Student: The target is a bacterial Calx-beta domain-containing protein: MYRKYALITGFSVGLGLGGSAVADEVADQVAAIPGAVEDVSIGGSWQEGDTTGAYRVVVTRTGNERVTARLFIQWIAYGSDGSASVRDSIEITELGDLGVDIVNLSTESDDDGLSVFVDTASDTEGAGATFELHVFSPSDYMFGPASN

The starting nanobody, numbered sequentially along its chain, is: EVQLVESGGGVVQPGRSLRLSCAASGFTFRDNYMHWVRQAPGKGLEWIGNIGYKDRTYYNPSLKSLVTISRDDSTNTLYLQMNSLRAEDTAIYYCARSKYFGPDMIYNFDGFDYWGKGTLVTVSS

Here is the predicted structure of the unmutated complex.
Amino acid sequence: MYRKYALITGFSVGLGLGGSAVADEVADQVAAIPGAVEDVSIGGSWQEGDTTGAYRVVVTRTGNERVTARLFIQWIAYGSDGSASVRDSIEITELGDLGVDIVNLSTESDDDGLSVFVDTASDTEGAGATFELHVFSPSDYMFGPASN
Amino acid sequence: EVQLVESGGGVVQPGRSLRLSCAASGFTFRDNYMHWVRQAPGKGLEWIGNIGYKDRTYYNPSLKSLVTISRDDSTNTLYLQMNSLRAEDTAIYYCARSKYFGPDMIYNFDGFDYWGKGTLVTVSS
Repeated sequence: MYRKYALITGFSVGLGLGGSAVADEVADQVAAIPGAVEDVSIGGSWQEGDTTGAYRVVVTRTGNERVTARLFIQWIAYGSDGSASVRDSIEITELGDLGVDIVNLSTESDDDGLSVFVDTASDTEGAGATFELHVFSPSDYMFGPASN
Repeated sequence: EVQLVESGGGVVQPGRSLRLSCAASGFTFRDNYMHWVRQAPGKGLEWIGNIGYKDRTYYNPSLKSLVTISRDDSTNTLYLQMNSLRAEDTAIYYCARSKYFGPDMIYNFDGFDYWGKGTLVTVSS
């Protein structure tokens, strides 16, 4: 059992350097995600002609004296080579303008688009309020208090 | 051209029920909020409730037990069913459309982009 076998190959130092010198592009991209991005999930699938894809639901949260959330809906398009790209990204500005936190959400999709049901909270106002979002396209959605 | 035309108003005795209609044209009913709003004599507008995607409804909490909003997509018609009518339900009833529905629309009517001309309901013995 010779430690010189590893040192003769010169690989003992190169293990650290070789591994550390080759950055994993995906790992670097994940490490670069801004800290405010707290939730990224797939809310369903879509198809337009020959293009298929997924709805990606993104929640950002920032805290100062109180935590507030912003909600984004993205269309992820899948290429035939297995690639994925962001075709469209929108913010649901009506929700962001409320200045509330998102404490839970759920999604469902159908042939019309994506529906998102959002439970919100606020330290001062809107505590326990529930909203529904129905997204038909990047320029066409309905947002309001959940059905009572 | 977007048009909203209310009908079904008239004089009705207290305790009775009444159904109002709103004939809509010029837009896709499915992806809009449709609202009922009323104005009693000498008073401001009072929002009654709405109906949106897949017939999901939201009512003014003070009226929720007294009213039902529905629609028929095949005839492009919005309905307001009112039960146990009282003298204070005397008002002009309007249907209105919006693309958005936020918490402030219960008392802020700037978000309604089209309004009908209204139909008068008088609750009187």

All structures and binding changes here are computed predictions, not laboratory measurements.

What happens with D31R, N32M and Y53F?

Tutor: Together they are predicted to boost binding, and the result becomes the parent sequence. In CDR1, Asp31 sits near the target's Asp140, a like charge. Arg31 instead forms a salt bridge with target Asp112 and still rests on Phe136. In CDR2, Phe53 keeps the tyrosine's packing but loses its hydrogen bond to Asp112, while binder residue 32 only grazes target Met142 either way. The charge reversal is a plausible cause, though it is not tested alone.

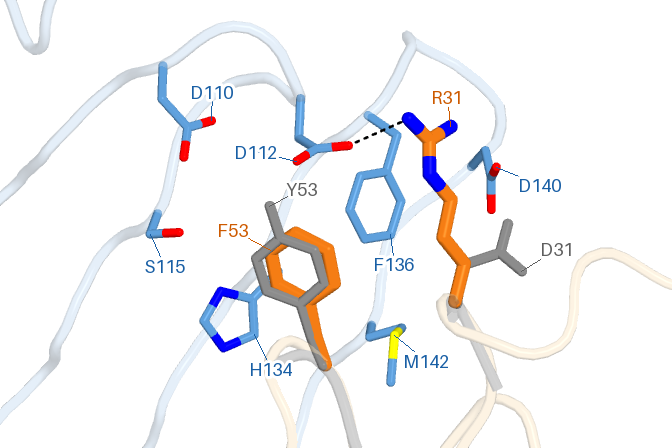
Y53F and D31R are shown with target Asp112, Phe136 and Asp140, with old side chains gray, new ones orange and target residues blue. Each close-up shows one of several predicted models, with close polar atoms joined by dashes; the text goes by what most predictions agree on, which may be fewer bonds.

Student: What about Y58W with P103V?

Tutor: Predicted binding is about the same, so the parent sequence stays. Trp58 in CDR2 lies against the target's Pro145, Ser147 and Asn148 as tyrosine does, and Val103 in CDR3 takes over proline's contact with Pro145. The target's C-terminal tail seems to accept either large ring.

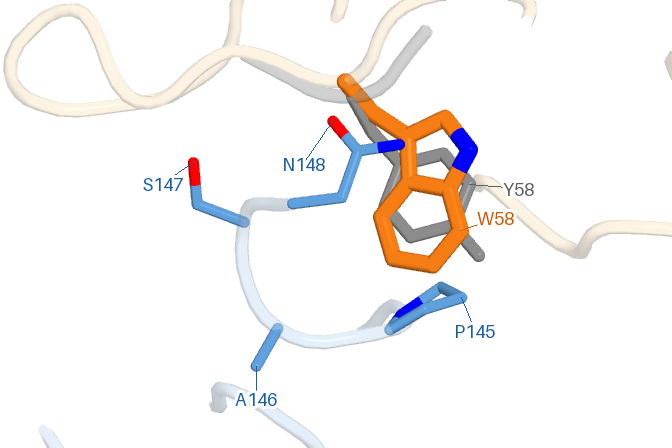
Y58W is shown beside the target's Pro145 through Asn148.

Student: And Y33W with Y58V?

Tutor: This pair is predicted to destabilize the complex and is dropped. Trp33 in CDR1 keeps the packing on target Met142 and Phe143 and adds Glu132 and Gly144, with its hydrogen bond shifting from the backbone of Gly144 to that of Phe143. The small Val58, however, hardly reaches the target's tail, which may outweigh those additions.

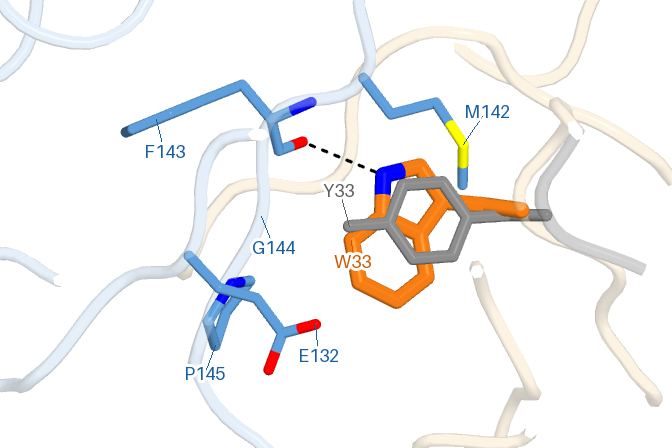
Y33W is shown with target Glu132, Met142, Phe143 and Gly144.

Student: How do R31D, F53Y and K54R fare?

Tutor: They are predicted to diminish binding, and the parent sequence stands. The binder's Arg54 preserves lysine's salt bridge to target Asp110, and its Tyr53 hydrogen-bonds to Asp110 and Asp112. But binder Asp31 gives up the bridge to Asp112 and again lies near target Asp140. Extra hydrogen bonds apparently cannot offset placing an acid beside this acidic patch.

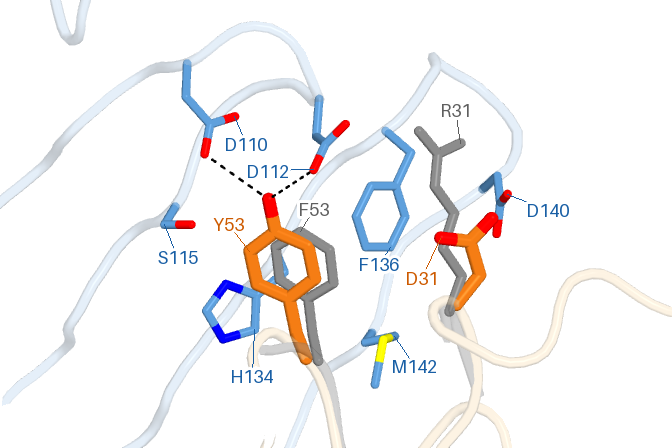
F53Y and R31D are shown with target Asp110, Asp112, Phe136 and Asp140.

Student: What follows from R30G, T57Y and Y58S?

Tutor: This step is predicted to destabilize the complex greatly, so it is discarded. Gly30 in CDR1 has no side chain to continue arginine's salt bridge with target Asp112. In CDR2, Tyr57 loses threonine's backbone hydrogen bonds to target Ser147 and Asn148, and Ser58 loses the ring's packing. The binder's Tyr59 and Lys64 also release Asn148, suggesting that the contacts along the tail depend on one another.

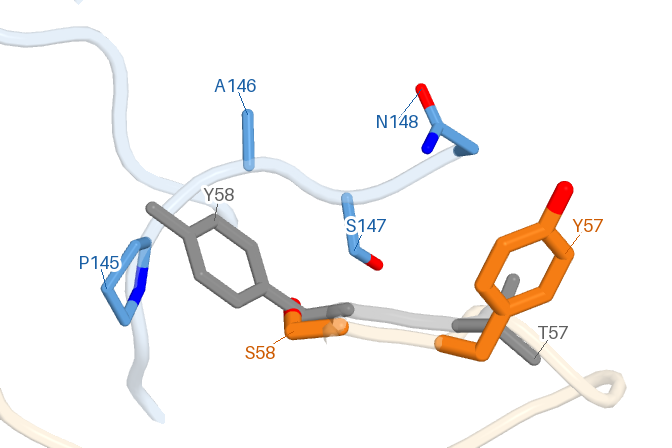
Y58S and T57Y are shown beside target Pro145 through Asn148.

Student: What do Y33S, G52F and R56K do?

Tutor: They are predicted to diminish binding sharply and are not kept. No reliable bound arrangement emerges, so only the old contacts offer clues. The binder's Tyr33 covers target Met142 and Phe143, its Arg56 pairs with Glu132, and its Gly52 skims Met142. Removing one ring and inserting another where there may be little room could disrupt this surface.

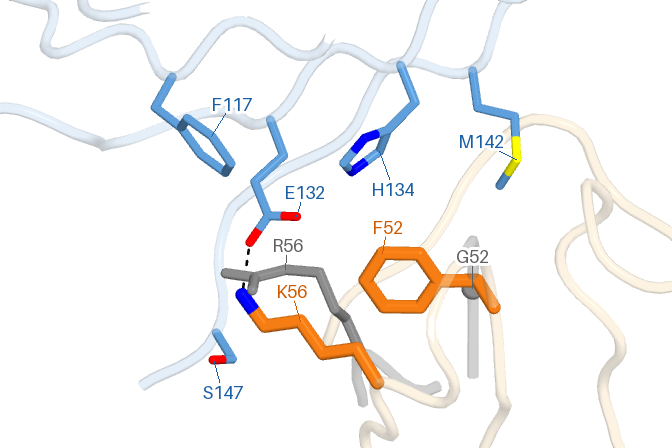
R56K and G52F are shown with target Glu132, His134, Met142 and Ser147.

Student: How about R30N, K54N and Y58T?

Tutor: These replacements are predicted to destabilize the complex and are set aside. The binder's two new asparagines give up salt bridges to target Asp112 and Asp110. Its Thr58 makes no lasting contact, and neighbouring Thr57 loses its hydrogen bonds to the target's tail. Either the missing charges or the missing ring could be responsible.

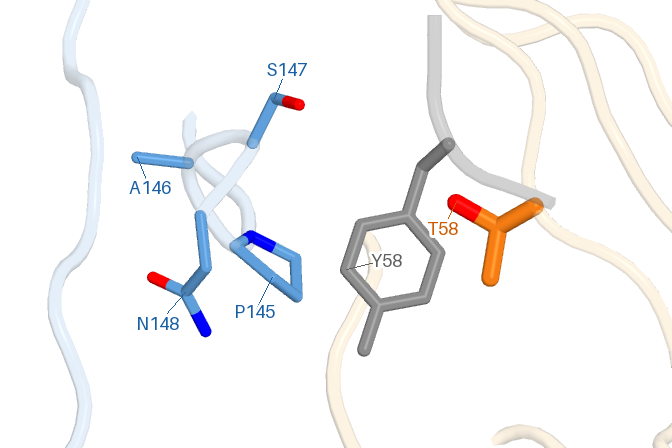
Y58T is shown beside target Pro145 through Asn148.

Student: Suppose the replacements are R31Y, F53M and R56N?

Tutor: The complex is predicted to be about equally stable, leaving the parent sequence in place. Binder Tyr31 trades the salt bridge with target Asp112 for a hydrogen bond and packing, and Met53 covers the same target residues as phenylalanine. Asn56 in CDR2 loses the bridge to target Glu132 but hydrogen-bonds to Pro145 and Ser147. Neutral polar contacts may therefore substitute for these charge pairs.

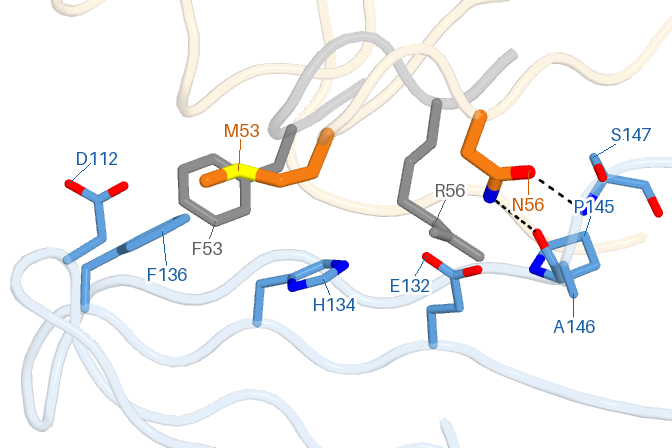
F53M and R56N are shown with target Asp112, Glu132, His134, Phe136 and Ser147.

Student: What comes of Y33N, Y58W and F101I?

Tutor: They are predicted to diminish binding severely, and the parent sequence remains. The variant cannot be placed reliably on the target. It lacks the binder's Tyr33 ring against target Met142 and Phe143, and the CDR3 Phe101 ring against target Gly144 and Pro145. Since Y58W is tolerated alongside P103V, those two losses are the likelier causes.

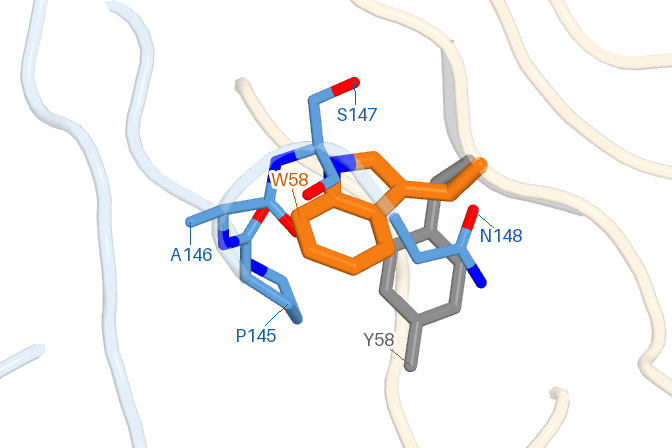
Y58W is shown beside target Pro145 through Asn148, with the variant laid onto the earlier design's pose.

Student: And R30N, F53W and Y100A?

Tutor: This step is predicted to stabilize the complex and gives the new parent sequence. Binder Trp53 spreads a larger ring over target Asp112, His134, Phe136 and Met142, while Ala100 in CDR3 still meets target Glu94 and Phe143. Binder residues 30 and 31 both lose their bridges to Asp112, but binder Tyr58 gains contact with target Ala146, and binder Lys99 gains a backbone hydrogen bond to Phe143. A closer fit may outweigh the lost charge pairs.

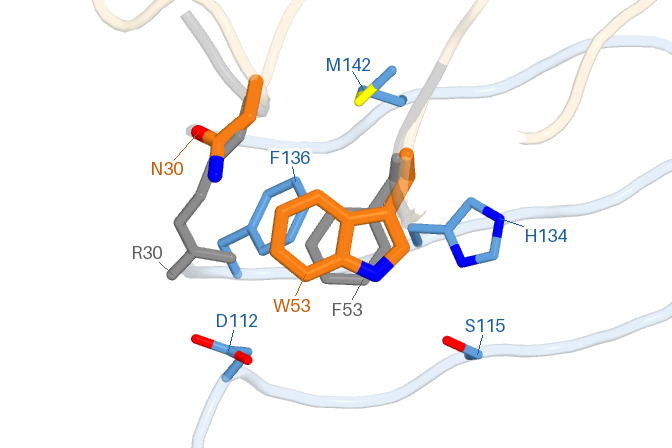
F53W and R30N are shown with target Asp112, His134, Phe136 and Met142.

Student: What is the effect of W53F, T57A and P103S?

Tutor: They are predicted to diminish binding and are dropped. On the binder, Phe53 meets the same residues with a smaller ring, Ala57 keeps its bond to target Asn148 but not Ser147, and Ser103 loses proline's packing on target Phe131. Binder Lys99 also loses its backbone bond, so several small losses may add up.

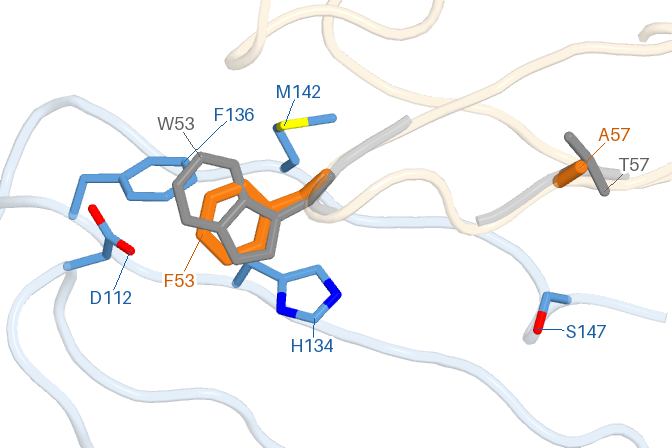
W53F and T57A are shown with target His134, Phe136, Met142 and Ser147.

Student: How do Y33F, Y58F and Y59T turn out?

Tutor: They are predicted to destabilize the complex strongly, so nothing carries forward. Both binder phenylalanines keep most of the tyrosines' packing, and Thr59 in CDR2 keeps its backbone bond to target Asn148. Hydrogen bonds to target Ser147 and Phe143 disappear nearby. The tyrosine hydroxyls may matter, but the contacts do not fully explain so large a drop.

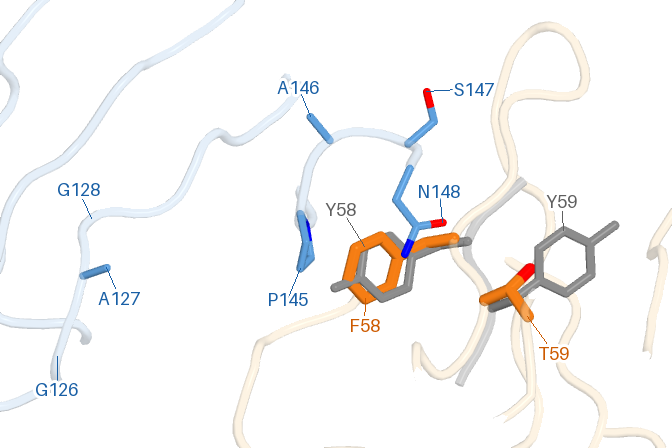
Y58F and Y59T are shown with target Gly126 through Gly128 and Pro145 through Asn148.

Student: What about M32N with A100Y?

Tutor: Restoring these two starting residues is predicted to boost binding, and this becomes the parent sequence. Binder Asn32 still only brushes target Met142, and binder Tyr100 meets target Glu94 and Phe143 as alanine does. Binder Arg31 switches its salt bridge from target Asp140 to Asp112. The tyrosine may bury more surface, though the contacts leave the cause open.

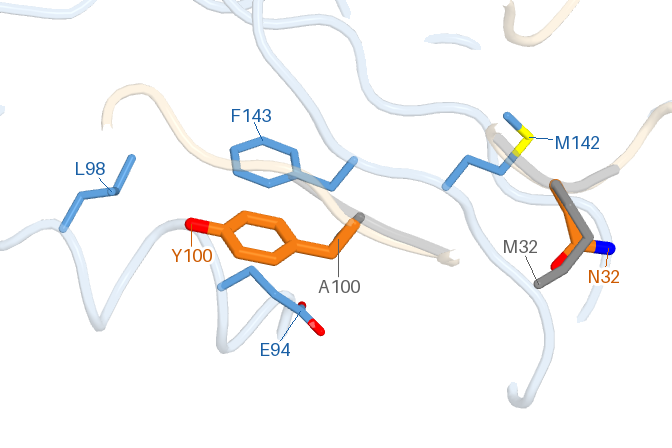
A100Y and M32N are shown with target Glu94, Leu98, Met142 and Phe143.

Student: And N32S with Y100R?

Tutor: The pair is predicted to diminish binding greatly and is discarded. Binder Ser32 stays at the edge of target Met142. Binder Arg100 gains a salt bridge to target Glu94 and a hydrogen bond to Tyr141, but leaves Phe143. That nonpolar contact may be worth more, or asparagine may help shape CDR1.

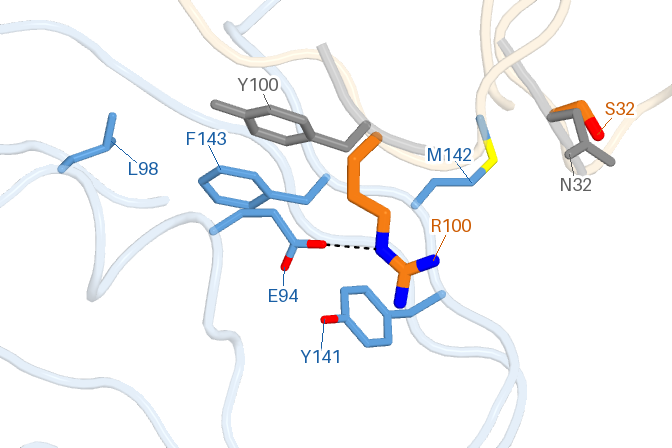
Y100R and N32S are shown with target Glu94, Tyr141, Met142 and Phe143.

Student: What do F101M and P103L do?

Tutor: They are predicted to destabilize the complex, so the parent sequence stays. Binder Met101 keeps the backbone bond to target Phe143 but loses contact with Gly144. Binder Leu103 keeps target Phe131 and trades Leu98 for Ala129 and Pro145. More flexible residues may hold CDR3 in place less well.

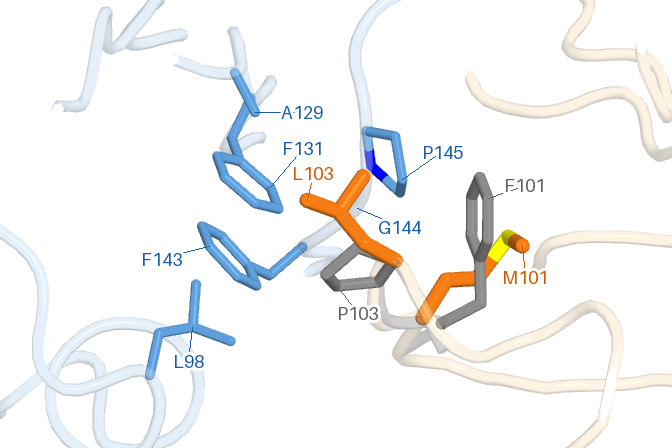
F101M and P103L are shown with target Leu98, Phe131, Gly144 and Pro145.

Student: How about G102M with P103V?

Tutor: This step is predicted to diminish binding and is not kept. In CDR3, Met102 reaches target Leu98 and Phe143, which glycine does not, but Val103 loses proline's hold on Leu98 and Phe131. The binder's Lys99 and Tyr100 also lose contacts with Phe143, suggesting that the loop shifts.

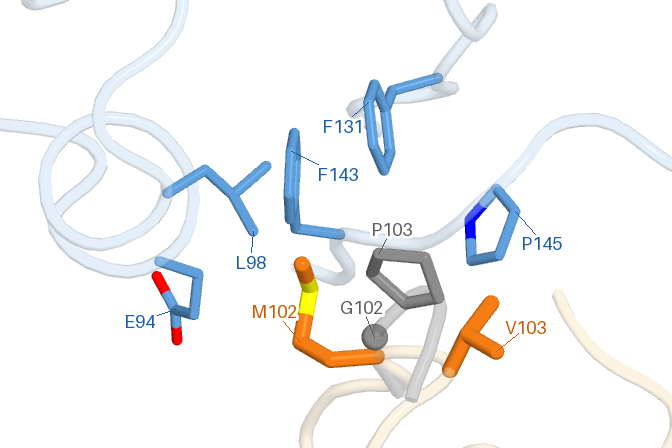
G102M and P103V are shown with target Leu98, Phe131, Phe143 and Pro145.

Student: What happens with G52L, Y58N and Y100F?

Tutor: They are predicted to destabilize the complex severely and are dropped. Leu52 in CDR2 gains contact with target Met142, but Asn58 exchanges broad packing along the target's tail for a hydrogen bond to Asn148. Binder Phe100 scarcely reaches target Phe143, which binder Tyr33 also leaves. Lost aromatic packing and crowding at position 52 are both plausible causes.

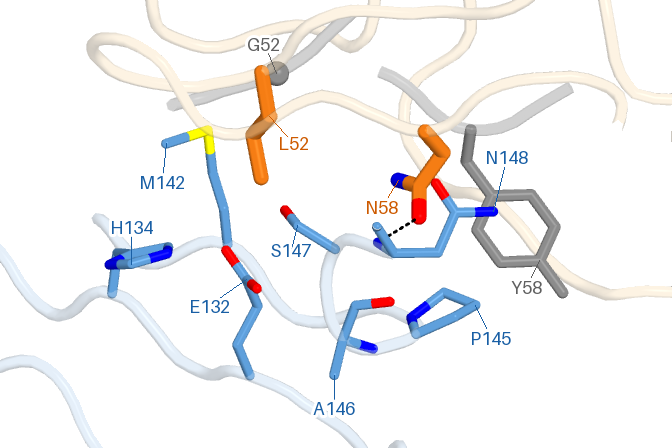
Y58N and G52L are shown with target Met142 and Pro145 through Asn148.

Student: And Y100L with P103L?

Tutor: These replacements are predicted to diminish binding, leaving the parent sequence unchanged. Binder Leu100 keeps target Glu94 and Phe143 and adds Tyr141, but binder Leu103 leaves target Leu98 and Phe131 for Pro145. Binder Lys99 loses its backbone bond too, again hinting that proline helps position the loop.

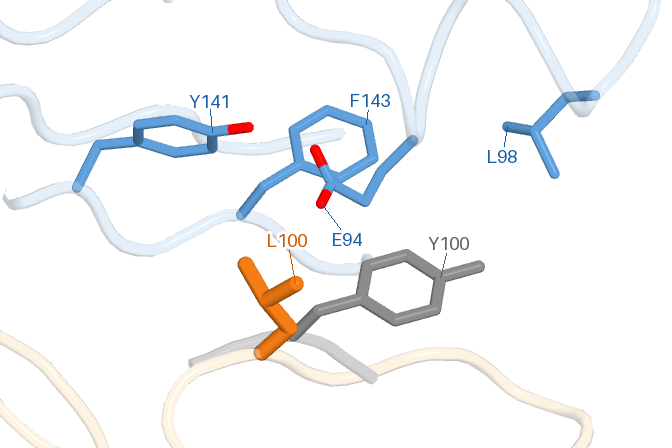
Y100L is shown with target Glu94, Leu98, Tyr141 and Phe143.

Student: Which design comes out best?

Tutor: It is the current parent sequence: EVQLVESGGGVVQPGRSLRLSCAASGFTFNRNYMHWVRQAPGKGLEWIGNIGWKDRTYYNPSLKSLVTISRDDSTNTLYLQMNSLRAEDTAIYYCARSKYFGPDMIYNFDGFDYWGKGTLVTVSS

Its net replacements, R30N, D31R and Y53W, are together predicted to boost binding greatly over the start, and its interface is modelled with confidence.

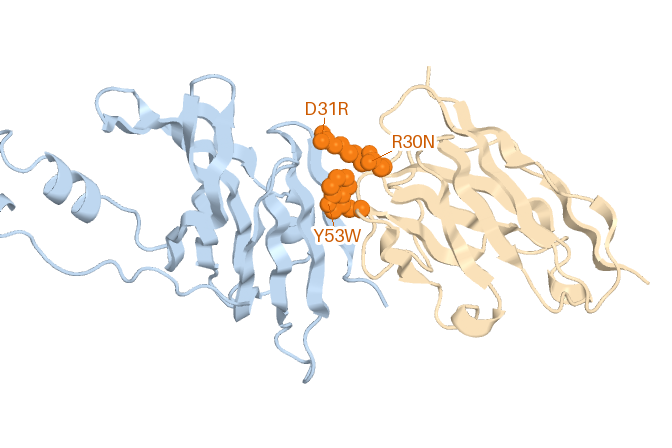
The final complex is shown with the target pale blue, the binder pale orange and the side chains that differ from the start as orange spheres.

Student: What does this target want from a binder?

Tutor: The predictions favor aromatic packing and backbone hydrogen bonds along the target's last strand and tail, from Met142 to Asn148. The binder's Tyr33, Tyr58, Tyr100 and Phe101 supply the rings, while its Thr57, Tyr59, Lys99 and Phe101 bond through their backbones. They also favor a large side chain at binder position 53, tryptophan in the best design, over target His134 and Phe136, and proline at 103 against target Leu98 and Phe131.

Around this core, the binder's Arg31, Arg56 and Lys99 pair with target Asp112, Glu132 and Asp140, although neutral hydrogen bonding appears acceptable at 31 and 56, and arginine at 30 is dispensable.

Because the replacements come in groups, these preferences are inferences. The predictions argue against an acid at binder position 31, small side chains at 33 or 58, bulk at 52, and trading ring packing at 58 or 100 for new polar contacts.